# A nanobody on the helical face of an EF-hand protein: a study in recognition

## The two partners

The target was a calcium-binding protein of the EF-hand superfamily, from Reichenbachiellaceae; the binder was a nanobody of 125 residues. Both are numbered sequentially along the chains shown.

Target: MTDVQKQKITHFFNVLDNNGNGILEKDDFEMVGETMSDIIGLDDNSVVRLDLKLRAHRLFVQILKDIQKTEAELTLDEWIQFFDEVVLTKPNDYINQSATYIFSLFDQDMDGHIDEREYLDMFKAYGLYMSVAKKAFDMLDINGDGRISGGELVKAFEDFFLSPEEEAPGNWIFGDWRNR

Starting binder, the first reference: QVQLQESGGGLVQPGGSLRLSCAASGLTISDYAMGWFRQAPGKEREFVAMIDLYDGSTDYADSVKGRFTISRDNGKNTVYLQMDSLKPEDTAVYYCAAIEVPPDDSGFWDVTYSWGQGTQVTVSS

Computed backbone of the complex, before any changes:
Amino acid sequence: MTDVQKQKITHFFNVLDNNGNGILEKDDFEMVGETMSDIIGLDDNSVVRLDLKLRAHRLFVQILKDIQKTEAELTLDEWIQFFDEVVLTKPNDYINQSATYIFSLFDQDMDGHIDEREYLDMFKAYGLYMSVAKKAFDMLDINGDGRISGGELVKAFEDFFLSPEEEAPGNWIFGDWRNR
Amino acid sequence: QVQLQESGGGLVQPGGSLRLSCAASGLTISDYAMGWFRQAPGKEREFVAMIDLYDGSTDYADSVKGRFTISRDNGKNTVYLQMDSLKPEDTAVYYCAAIEVPPDDSGFWDVTYSWGQGTQVTVSS
Repeated sequence: MTDVQKQKITHFFNVLDNNGNGILEKDDFEMVGETMSDIIGLDDNSVVRLDLKLRAHRLFVQILKDIQKTEAELTLDEWIQFFDEVVLTKPNDYINQSATYIFSLFDQDMDGHIDEREYLDMFKAYGLYMSVAKKAFDMLDINGDGRISGGELVKAFEDFFLSPEEEAPGNWIFGDWRNR
Repeated sequence: QVQLQESGGGLVQPGGSLRLSCAASGLTISDYAMGWFRQAPGKEREFVAMIDLYDGSTDYADSVKGRFTISRDNGKNTVYLQMDSLKPEDTAVYYCAAIEVPPDDSGFWDVTYSWGQGTQVTVSS
């Protein structure tokens, strides 16, 4: 994978690594759904909240399985290995299904689009700097209609996770990836 | 055909105890995450307790933690919920569920629930 792709993947690792210890665990994967559940006011015992935790845990376990790791943790090197050996080189639906899942989570009014407010909730859920959120939203709103469609989100995920292009608009989906 | 049959519900005074059982047929409970849920009249169904598939760990709703204990007997293909120090707020229909998160090579997986028929628990003085 190129240096641009590696830098973007490293940026996302650091976004998920909530305590900054250089290791991802299942709690790091679950935190986005837990924070979003709090933002939208889901009850602590709701089945929807449990579903989010279960899905996050299963993604984490599947990543470990695909790189043949038995310990319940991922280092940055193992995260890069996962993308280099699995996501970029084998048939898989990781990017498309992840984008679709995130779209369904943040499309709160279920109108088939994510507006700027819903996108800001995503930034809050990932713990991203709100100062760049408007710029990021504008870069993703390719047709300029003030909303992000499911297709635009899939394209943004493809840009961020797969594209070697430094200037791809979707590179901004998780904030300013060049400034760590 | 998968069937989950709950039993052990009933009427009990506050502070009392009940033990719920969930007998499974058509599936092997050790292949699933198994959970207990409850639904009071006019409310949404809510999570109570779960045994996870991958590491066998247990999780509980905060409102029941320390009072309820989930367990399983794989030889009897049965899941239990021991309910102690019962309160009127625990009054509900209790449902057992087998929870499947199938492996998928493409990211996030769907969560599928197989529900039992439910057993009524009523806590009243």

Structures and outcomes alike were computed by a model, not measured; the effects described are plausible but untested.

## The site

The nanobody lay mainly on a target helix running from Val47 to Gln62. This surface mixes greasy side chains (Val47, Leu50, Leu54, Leu59) with basic ones (Lys53, Arg55, Arg58), and the acidic Asp43 and Asp44 lie at its edge. In the starting model, binder framework residues Phe37 and Phe47 covered Val47 and Leu50. From CDR2, Met50 touched Leu50 and Leu54, Tyr54 lay on Arg58 and Val61, and Asp59 formed a salt bridge with Lys53. From CDR3, Asp110 paired with Arg55, Trp109 covered Arg58, Leu59 and Gln62, and Tyr113 both packed on Val47 and hydrogen-bonded to Asp51.

## Aromatic side chains of CDR2 and CDR3

It was through p.Tyr54His and p.Phe108Tyr that the first candidate was modified, and its predicted affinity for the target fell. Tyr54 had rested on the target's Arg58 and Val61; His54 kept no steady contact. Residue 108 moved from Leu59 to Gln62 and Tyr94. The smaller ring of histidine probably covered less surface, though the two effects cannot be separated. The reference was unchanged.

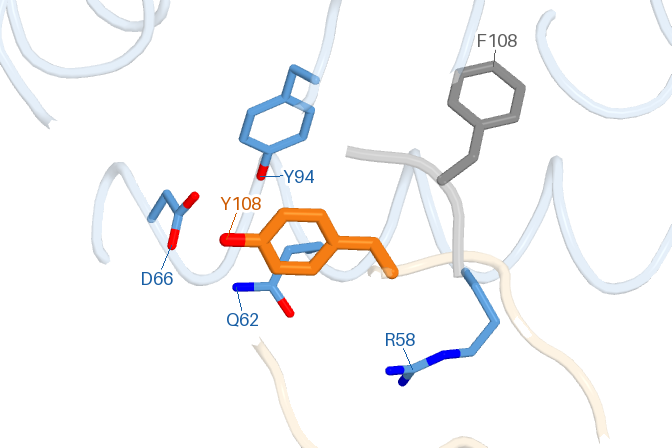
p.Phe108Tyr near target residues Arg58, Gln62, Asp66 and Tyr94, with the old side chain gray, the new one orange and the target's residues blue. The close-ups each come from a single predicted structure, whose polar contacts are dashed; the description keeps to bonds found in a majority of the models.

Carrying p.Asp105Tyr and p.Ser106Thr, the next candidate was predicted to be a weaker binder than the reference, which stayed in place. Asp105, in CDR3, had touched nothing steadily. Tyr105 packed on the target's Val86 and Tyr94 and hydrogen-bonded to Asp66, while residue 106 stayed at the margin of Gln97. Binder Val111 lost its packing on Leu54, which may have offset the new contacts.

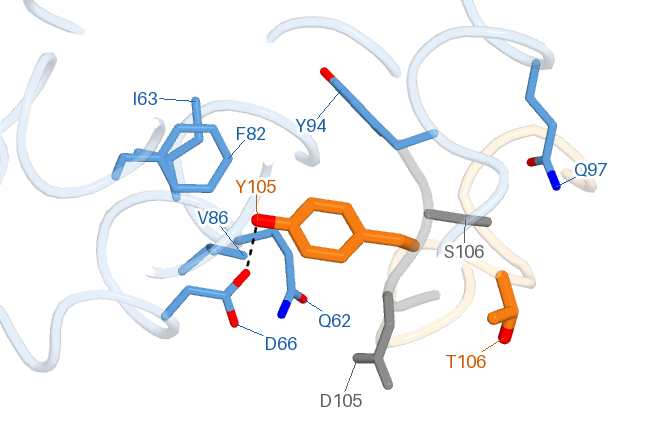
p.Asp105Tyr and p.Ser106Thr beside target residues Gln62, Ile63, Asp66, Phe82, Val86, Tyr94 and Gln97.

As a result of p.Pro103Val, p.Gly107Thr, p.Asp110Trp and p.Tyr113Thr, predicted affinity decreased greatly, and the reference was kept. The model could not place this candidate reliably, so no new contacts can be read. In the reference, Asp110 had paired with the target's Arg55, and Tyr113 had joined Val47 and Asp51. Tryptophan has no charge to offer an arginine, and threonine has no ring; either loss may have mattered.

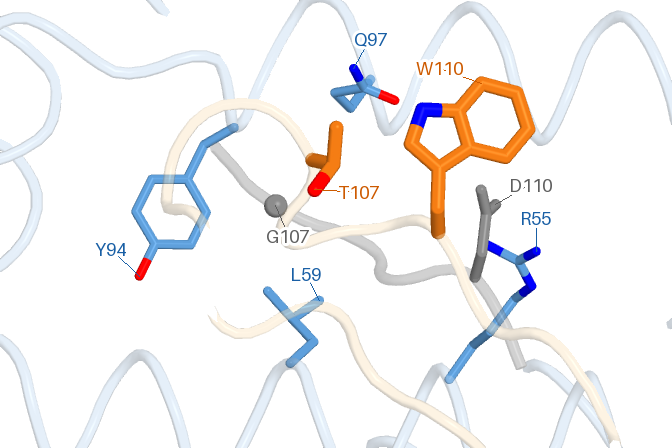
p.Asp110Trp and p.Gly107Thr near target residues Arg55, Leu59, Tyr94 and Gln97.

Carrying p.Asp52Ser, p.Asp59Met, p.Phe108Ile and p.Tyr113Leu, the binder was expected to attach to the target far less firmly than the reference, which stood. Ser52 gained a hydrogen bond to His57, and Ile108 found Val48, Tyr101 and Leu105. However, Met59 merely packed on Lys53 where Asp59 had formed a salt bridge, and Leu113 kept Val47 but lost Asp51. The whole pose shifted. Two polar links exchanged for greasy contact may explain part of the fall.

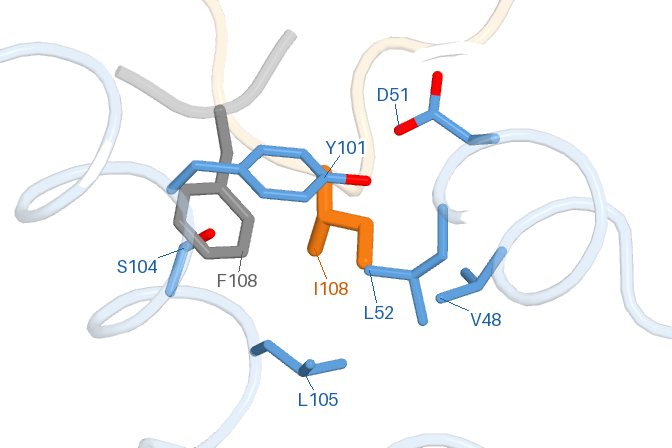
p.Phe108Ile near target residues Val48, Asp51, Leu52, Tyr101, Ser104 and Leu105.

## The crown of CDR3

Against the reference, the p.Pro103Leu variant tied on predicted affinity, and the reference was retained. Pro103 had no steady contact. Leu103 packed on the target's Arg58 and hydrogen-bonded to it through its backbone, as did neighboring Pro102. These additions brought no visible gain, and the contacts do not show why.

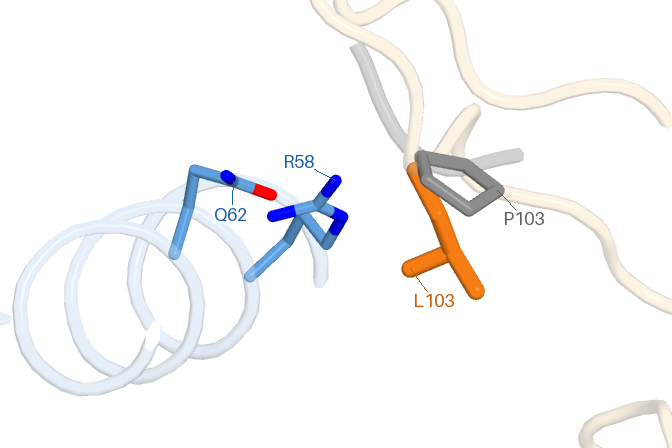
p.Pro103Leu beside target residues Arg58 and Gln62.

With p.Phe108Leu made, binding to the target was predicted to be comparable, so the reference did not change. The side chain moved from Leu59 to Tyr101, and Tyr54 no longer packed on Arg58. One greasy residue had replaced another, which may be why little was lost: position 108 seemed not to need an aromatic ring.

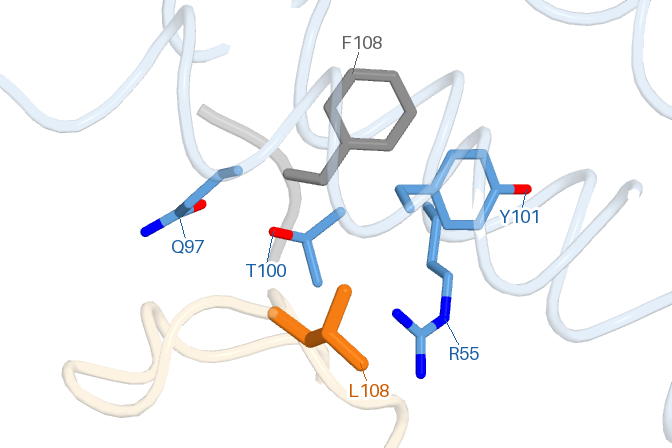
p.Phe108Leu near target residues Arg55, Gln97, Thr100 and Tyr101.

It was through p.Pro103Leu and p.Asp110Glu that the following candidate was modified, and its predicted affinity rose. It became the new reference. Leu103 only grazed Arg58, Gln62 and Lys65, and Glu110 stayed near Arg55 without the salt bridge of Asp110. The contacts therefore do not explain the gain. Since Leu103 alone had made no difference, Glu110, or the pairing, probably contributed.

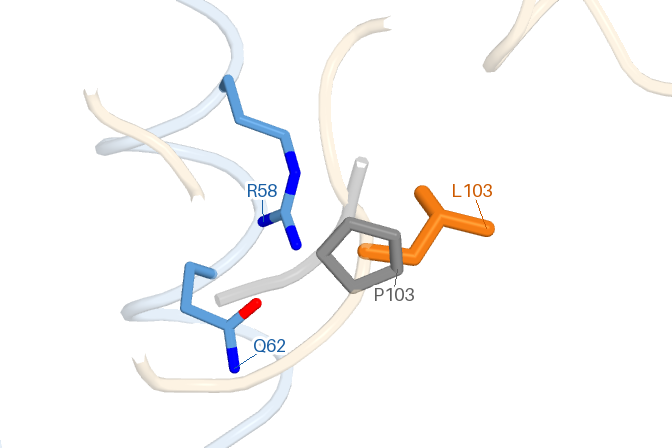
p.Pro103Leu beside target residues Arg58 and Gln62, in the candidate that also carried p.Asp110Glu.

## Across CDR2 and CDR3

Carrying p.Tyr54Leu, p.Ile99Val, p.Val101Ile and p.Tyr113Trp, the binder was predicted to be weaker than the reference, which remained. Trp113 kept the packing on Val47 and the hydrogen bond to Asp51, and Ile101 reached more of the target than Val101 had. Leu54 still packed on Arg58 and Val61 but lost tyrosine's hydrogen bond to Arg58. Leucine has no hydroxyl, a possible though unisolated reason for the decline.

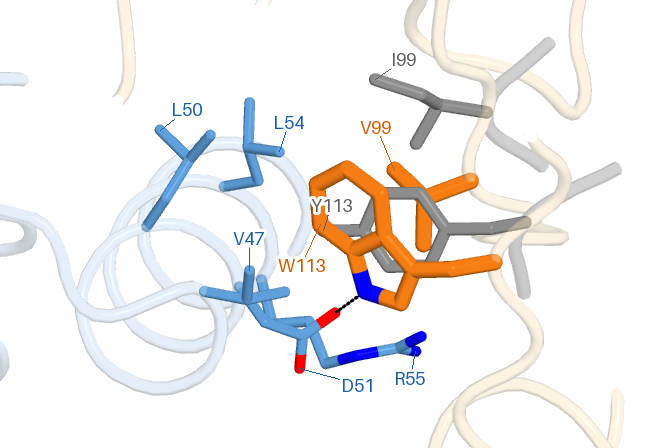
p.Tyr113Trp and p.Ile99Val near target residues Val47, Leu50, Asp51, Leu54 and Arg55.

As a result of p.Asp52Gly, predicted affinity decreased greatly, and the reference held its place. Asp52, in CDR2, had made only marginal contact with the target's His57; Gly52 made none. Glycine removes the acidic side chain from a basic neighborhood, but so slight a contact does not fully account for so large a fall.

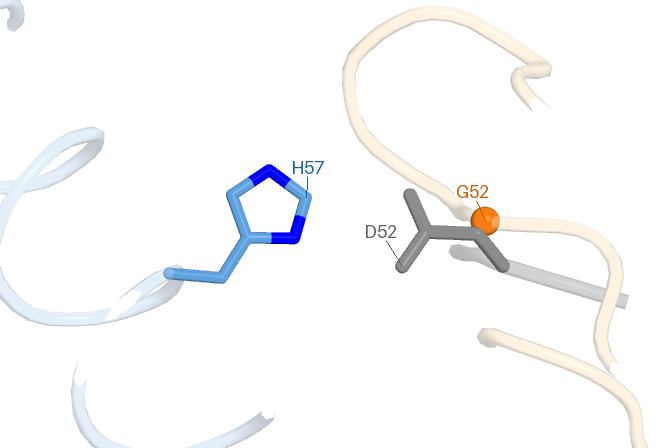
p.Asp52Gly beside target residue His57.

Carrying p.Asp105Tyr alone, the binder was expected to attach to the target less firmly, and the reference stayed. Tyr105 packed on the target's Asp93, and binder Asp55 gained a salt bridge with Lys26. Neither contact explains the loss. The result does show that this mutation was unfavorable in the model without Thr106 beside it.

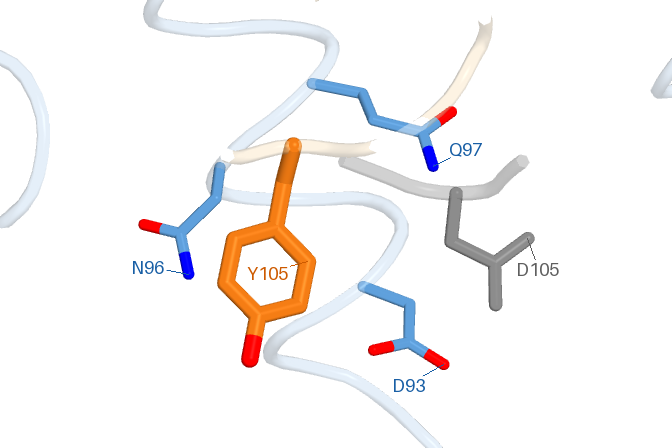
p.Asp105Tyr near target residues Asp93, Asn96 and Gln97.

## The CDR3 arch over Arg55 and Arg58

Against the reference, the p.Val101Glu, p.Leu103Val, p.Trp109Glu and p.Tyr113Leu variant lost heavily on predicted affinity, and was set aside. No trustworthy arrangement emerged. In the reference, Val101 packed on Arg58, Trp109 lay on Gln97 with a backbone hydrogen bond to Arg55, and Tyr113 held Val47 and Asp51. Losing two aromatic side chains at once may have stripped away much of the covering surface.

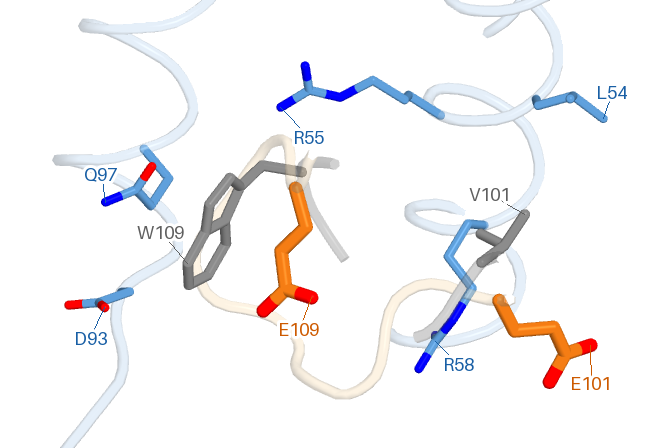
p.Trp109Glu and p.Val101Glu near target residues Leu54, Arg55, Arg58, Asp93 and Gln97.

With p.Pro102Ser, p.Leu103Met, p.Ser106Gly and p.Tyr113Asn made, binding to the target was predicted to be much poorer, and the reference survived. Again the model gave no dependable placement. Residues 102, 103 and 106 had made only marginal contacts, whereas Tyr113 had packed on Val47 and bonded to Asp51. Asparagine lacks the ring, so this change is a plausible contributor, though not an isolated one.

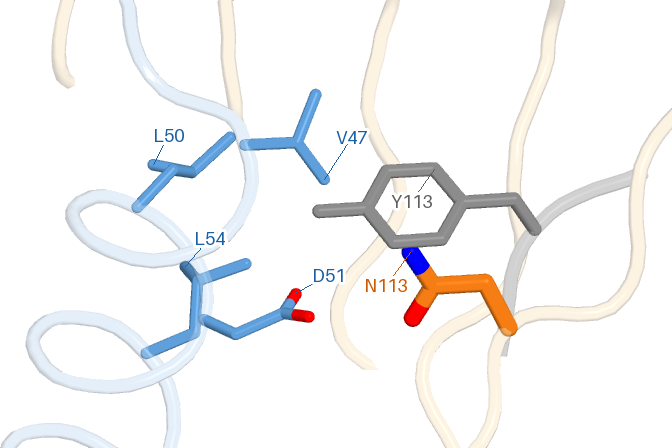
p.Tyr113Asn near target residues Val47, Leu50, Asp51 and Leu54.

## The turn of CDR2 and the flanks of CDR3

It was through p.Leu53Val that the next candidate was modified, and its predicted affinity held steady; the reference was not replaced. Neither side chain touched the target steadily, which fits the absence of an effect. Nearby Tyr54 did gain packing on His57.

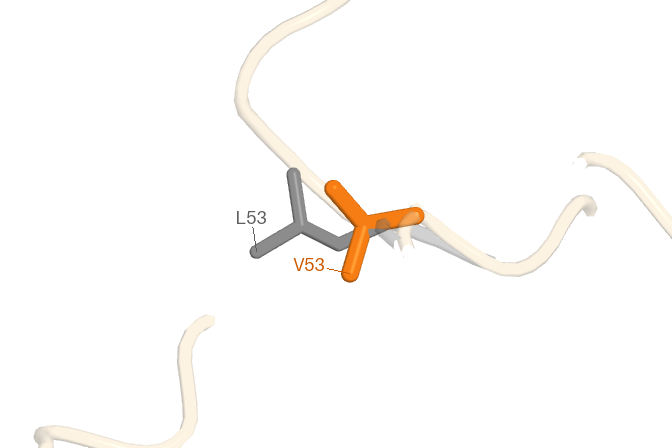
p.Leu53Val in CDR2, with no target residue close enough to be drawn.

Carrying p.Asp104Asn, the binder was predicted to be stronger than the reference and took its place. Residue 104 made no steady contact before or after. Elsewhere, Asp55 formed a salt bridge with Lys26 and Trp109 packed on Gln62. The same salt bridge had accompanied the weaker Tyr105 candidate, so it cannot by itself explain the gain.

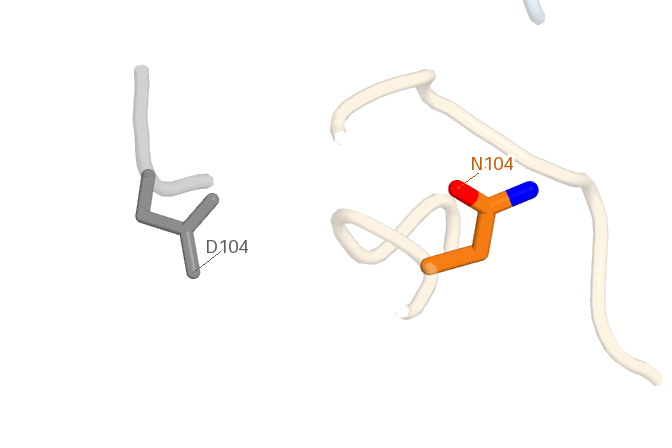
p.Asp104Asn in CDR3, with no target residue close enough to be drawn.

As a result of p.Asp52Leu, p.Val101Gln, p.Phe108Tyr and p.Val111His, predicted affinity decreased sharply, and the reference was kept. The model settled on no convincing pose. Asp52 had hydrogen-bonded to His57, Val101 had packed on Arg58, Phe108 on Thr100, and Val111 on Asp51, Leu54 and Arg55. Leucine cannot replace the charge of Asp52, one possible cause among four.

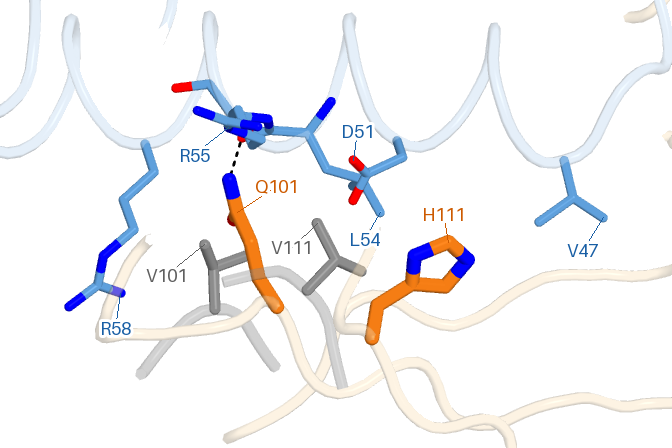
p.Val111His and p.Val101Gln near target residues Val47, Asp51, Leu54, Arg55 and Arg58.

## From CDR1 to the CDR3 crown

Carrying p.Ile29Val, p.Ala33Ser, p.Asp55Glu and p.Phe108Asp, the binder was expected to attach to the target more firmly, and it became the reference. The CDR1 residues 29 and 33 touched nothing steadily in either version. Asp55 gave up its salt bridge with Lys26, while the longer Glu55 hydrogen-bonded to His57 and packed on Ala72. Asp108 stayed on Thr100, as Phe108 had. Framework Glu46 gained a hydrogen bond to Asn45. Glutamate's extra reach may have helped, but the four mutations were not separated.

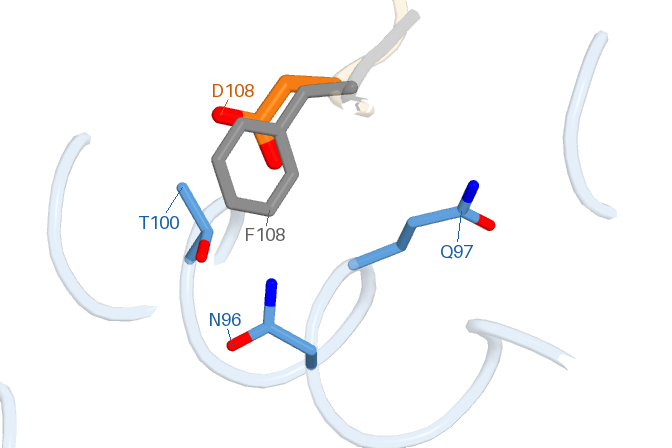
p.Phe108Asp near target residues Asn96, Gln97 and Thr100.

Against the reference, the p.Tyr54Phe and p.Val111Ile variant lost on predicted affinity by a wide margin, leaving the reference in place. Phe54 packed on Val61, Leu64 and Ala72 but left His57. Ile111 kept Asp51 and Leu54 but not Arg55, and the hydrogen bonds from Glu55 to His57 and from the Gly107 backbone to Gln97 disappeared. Phenylalanine lacks tyrosine's hydroxyl, which may have mattered in this polar setting.

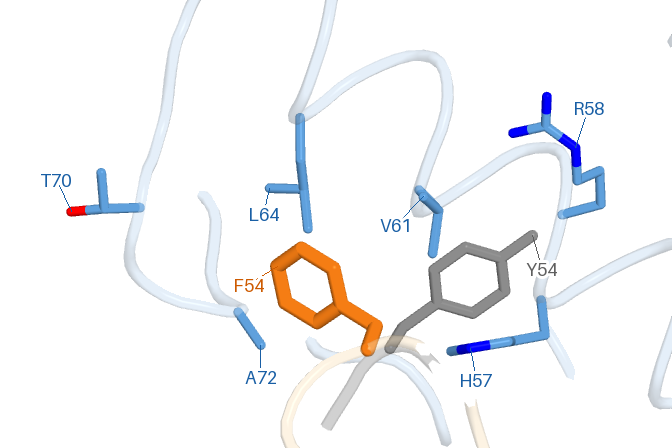
p.Tyr54Phe near target residues His57, Arg58, Val61, Leu64, Thr70 and Ala72.

## The completed interface

The best design overall was thus the candidate that introduced Glu55 and Asp108. It also carried Val29, Ser33, Leu103, Asn104 and Glu110, and was predicted to bind far better than the starting nanobody.

Best design: QVQLQESGGGLVQPGGSLRLSCAASGLTVSDYSMGWFRQAPGKEREFVAMIDLYEGSTDYADSVKGRFTISRDNGKNTVYLQMDSLKPEDTAVYYCAAIEVPLNDSGDWEVTYSWGQGTQVTVSS

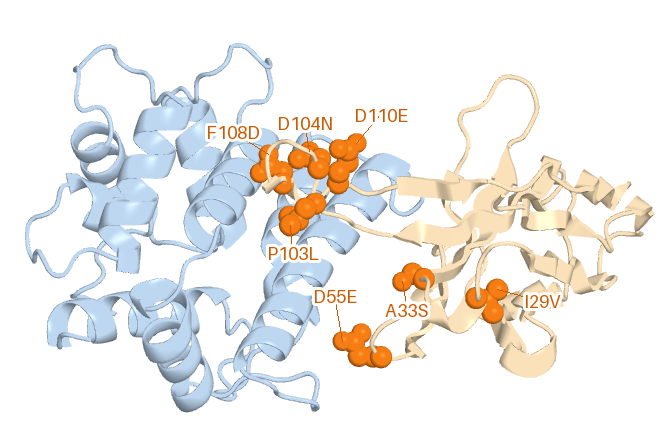
The whole final complex, with the target pale blue, the binder pale orange and the side chains that differ from the start shown as orange spheres.

## What this target wants from a binder

The predictions favor a binder that covers the greasy stripe of Val47, Leu50 and Leu54 while offering acidic and polar groups to the basic residues around it. Framework Phe37 and Phe47, with Met50, supplied much of that cover and were never varied.

Tyr113 deserves to be kept: threonine, leucine, asparagine and even tryptophan all appeared in weaker candidates, though always in company. Tyr54 has a similar record against histidine, leucine and phenylalanine. Aspartate is favored at 52, where glycine alone was very costly, and probably at 59, opposite Lys53. Valine at 101 and 111 and tryptophan at 109 look worth preserving, although their replacements were never tested singly.

Some positions reward change or tolerate it. Asparagine at 104 was favored on its own; glutamate at 110 and 55 came with gains in combination. Position 108 accepted leucine, and aspartate within a successful group. Position 53 took valine without effect. Tyrosine at 105 is best avoided, despite the contacts it makes: in these predictions, more contacts did not reliably mean stronger binding.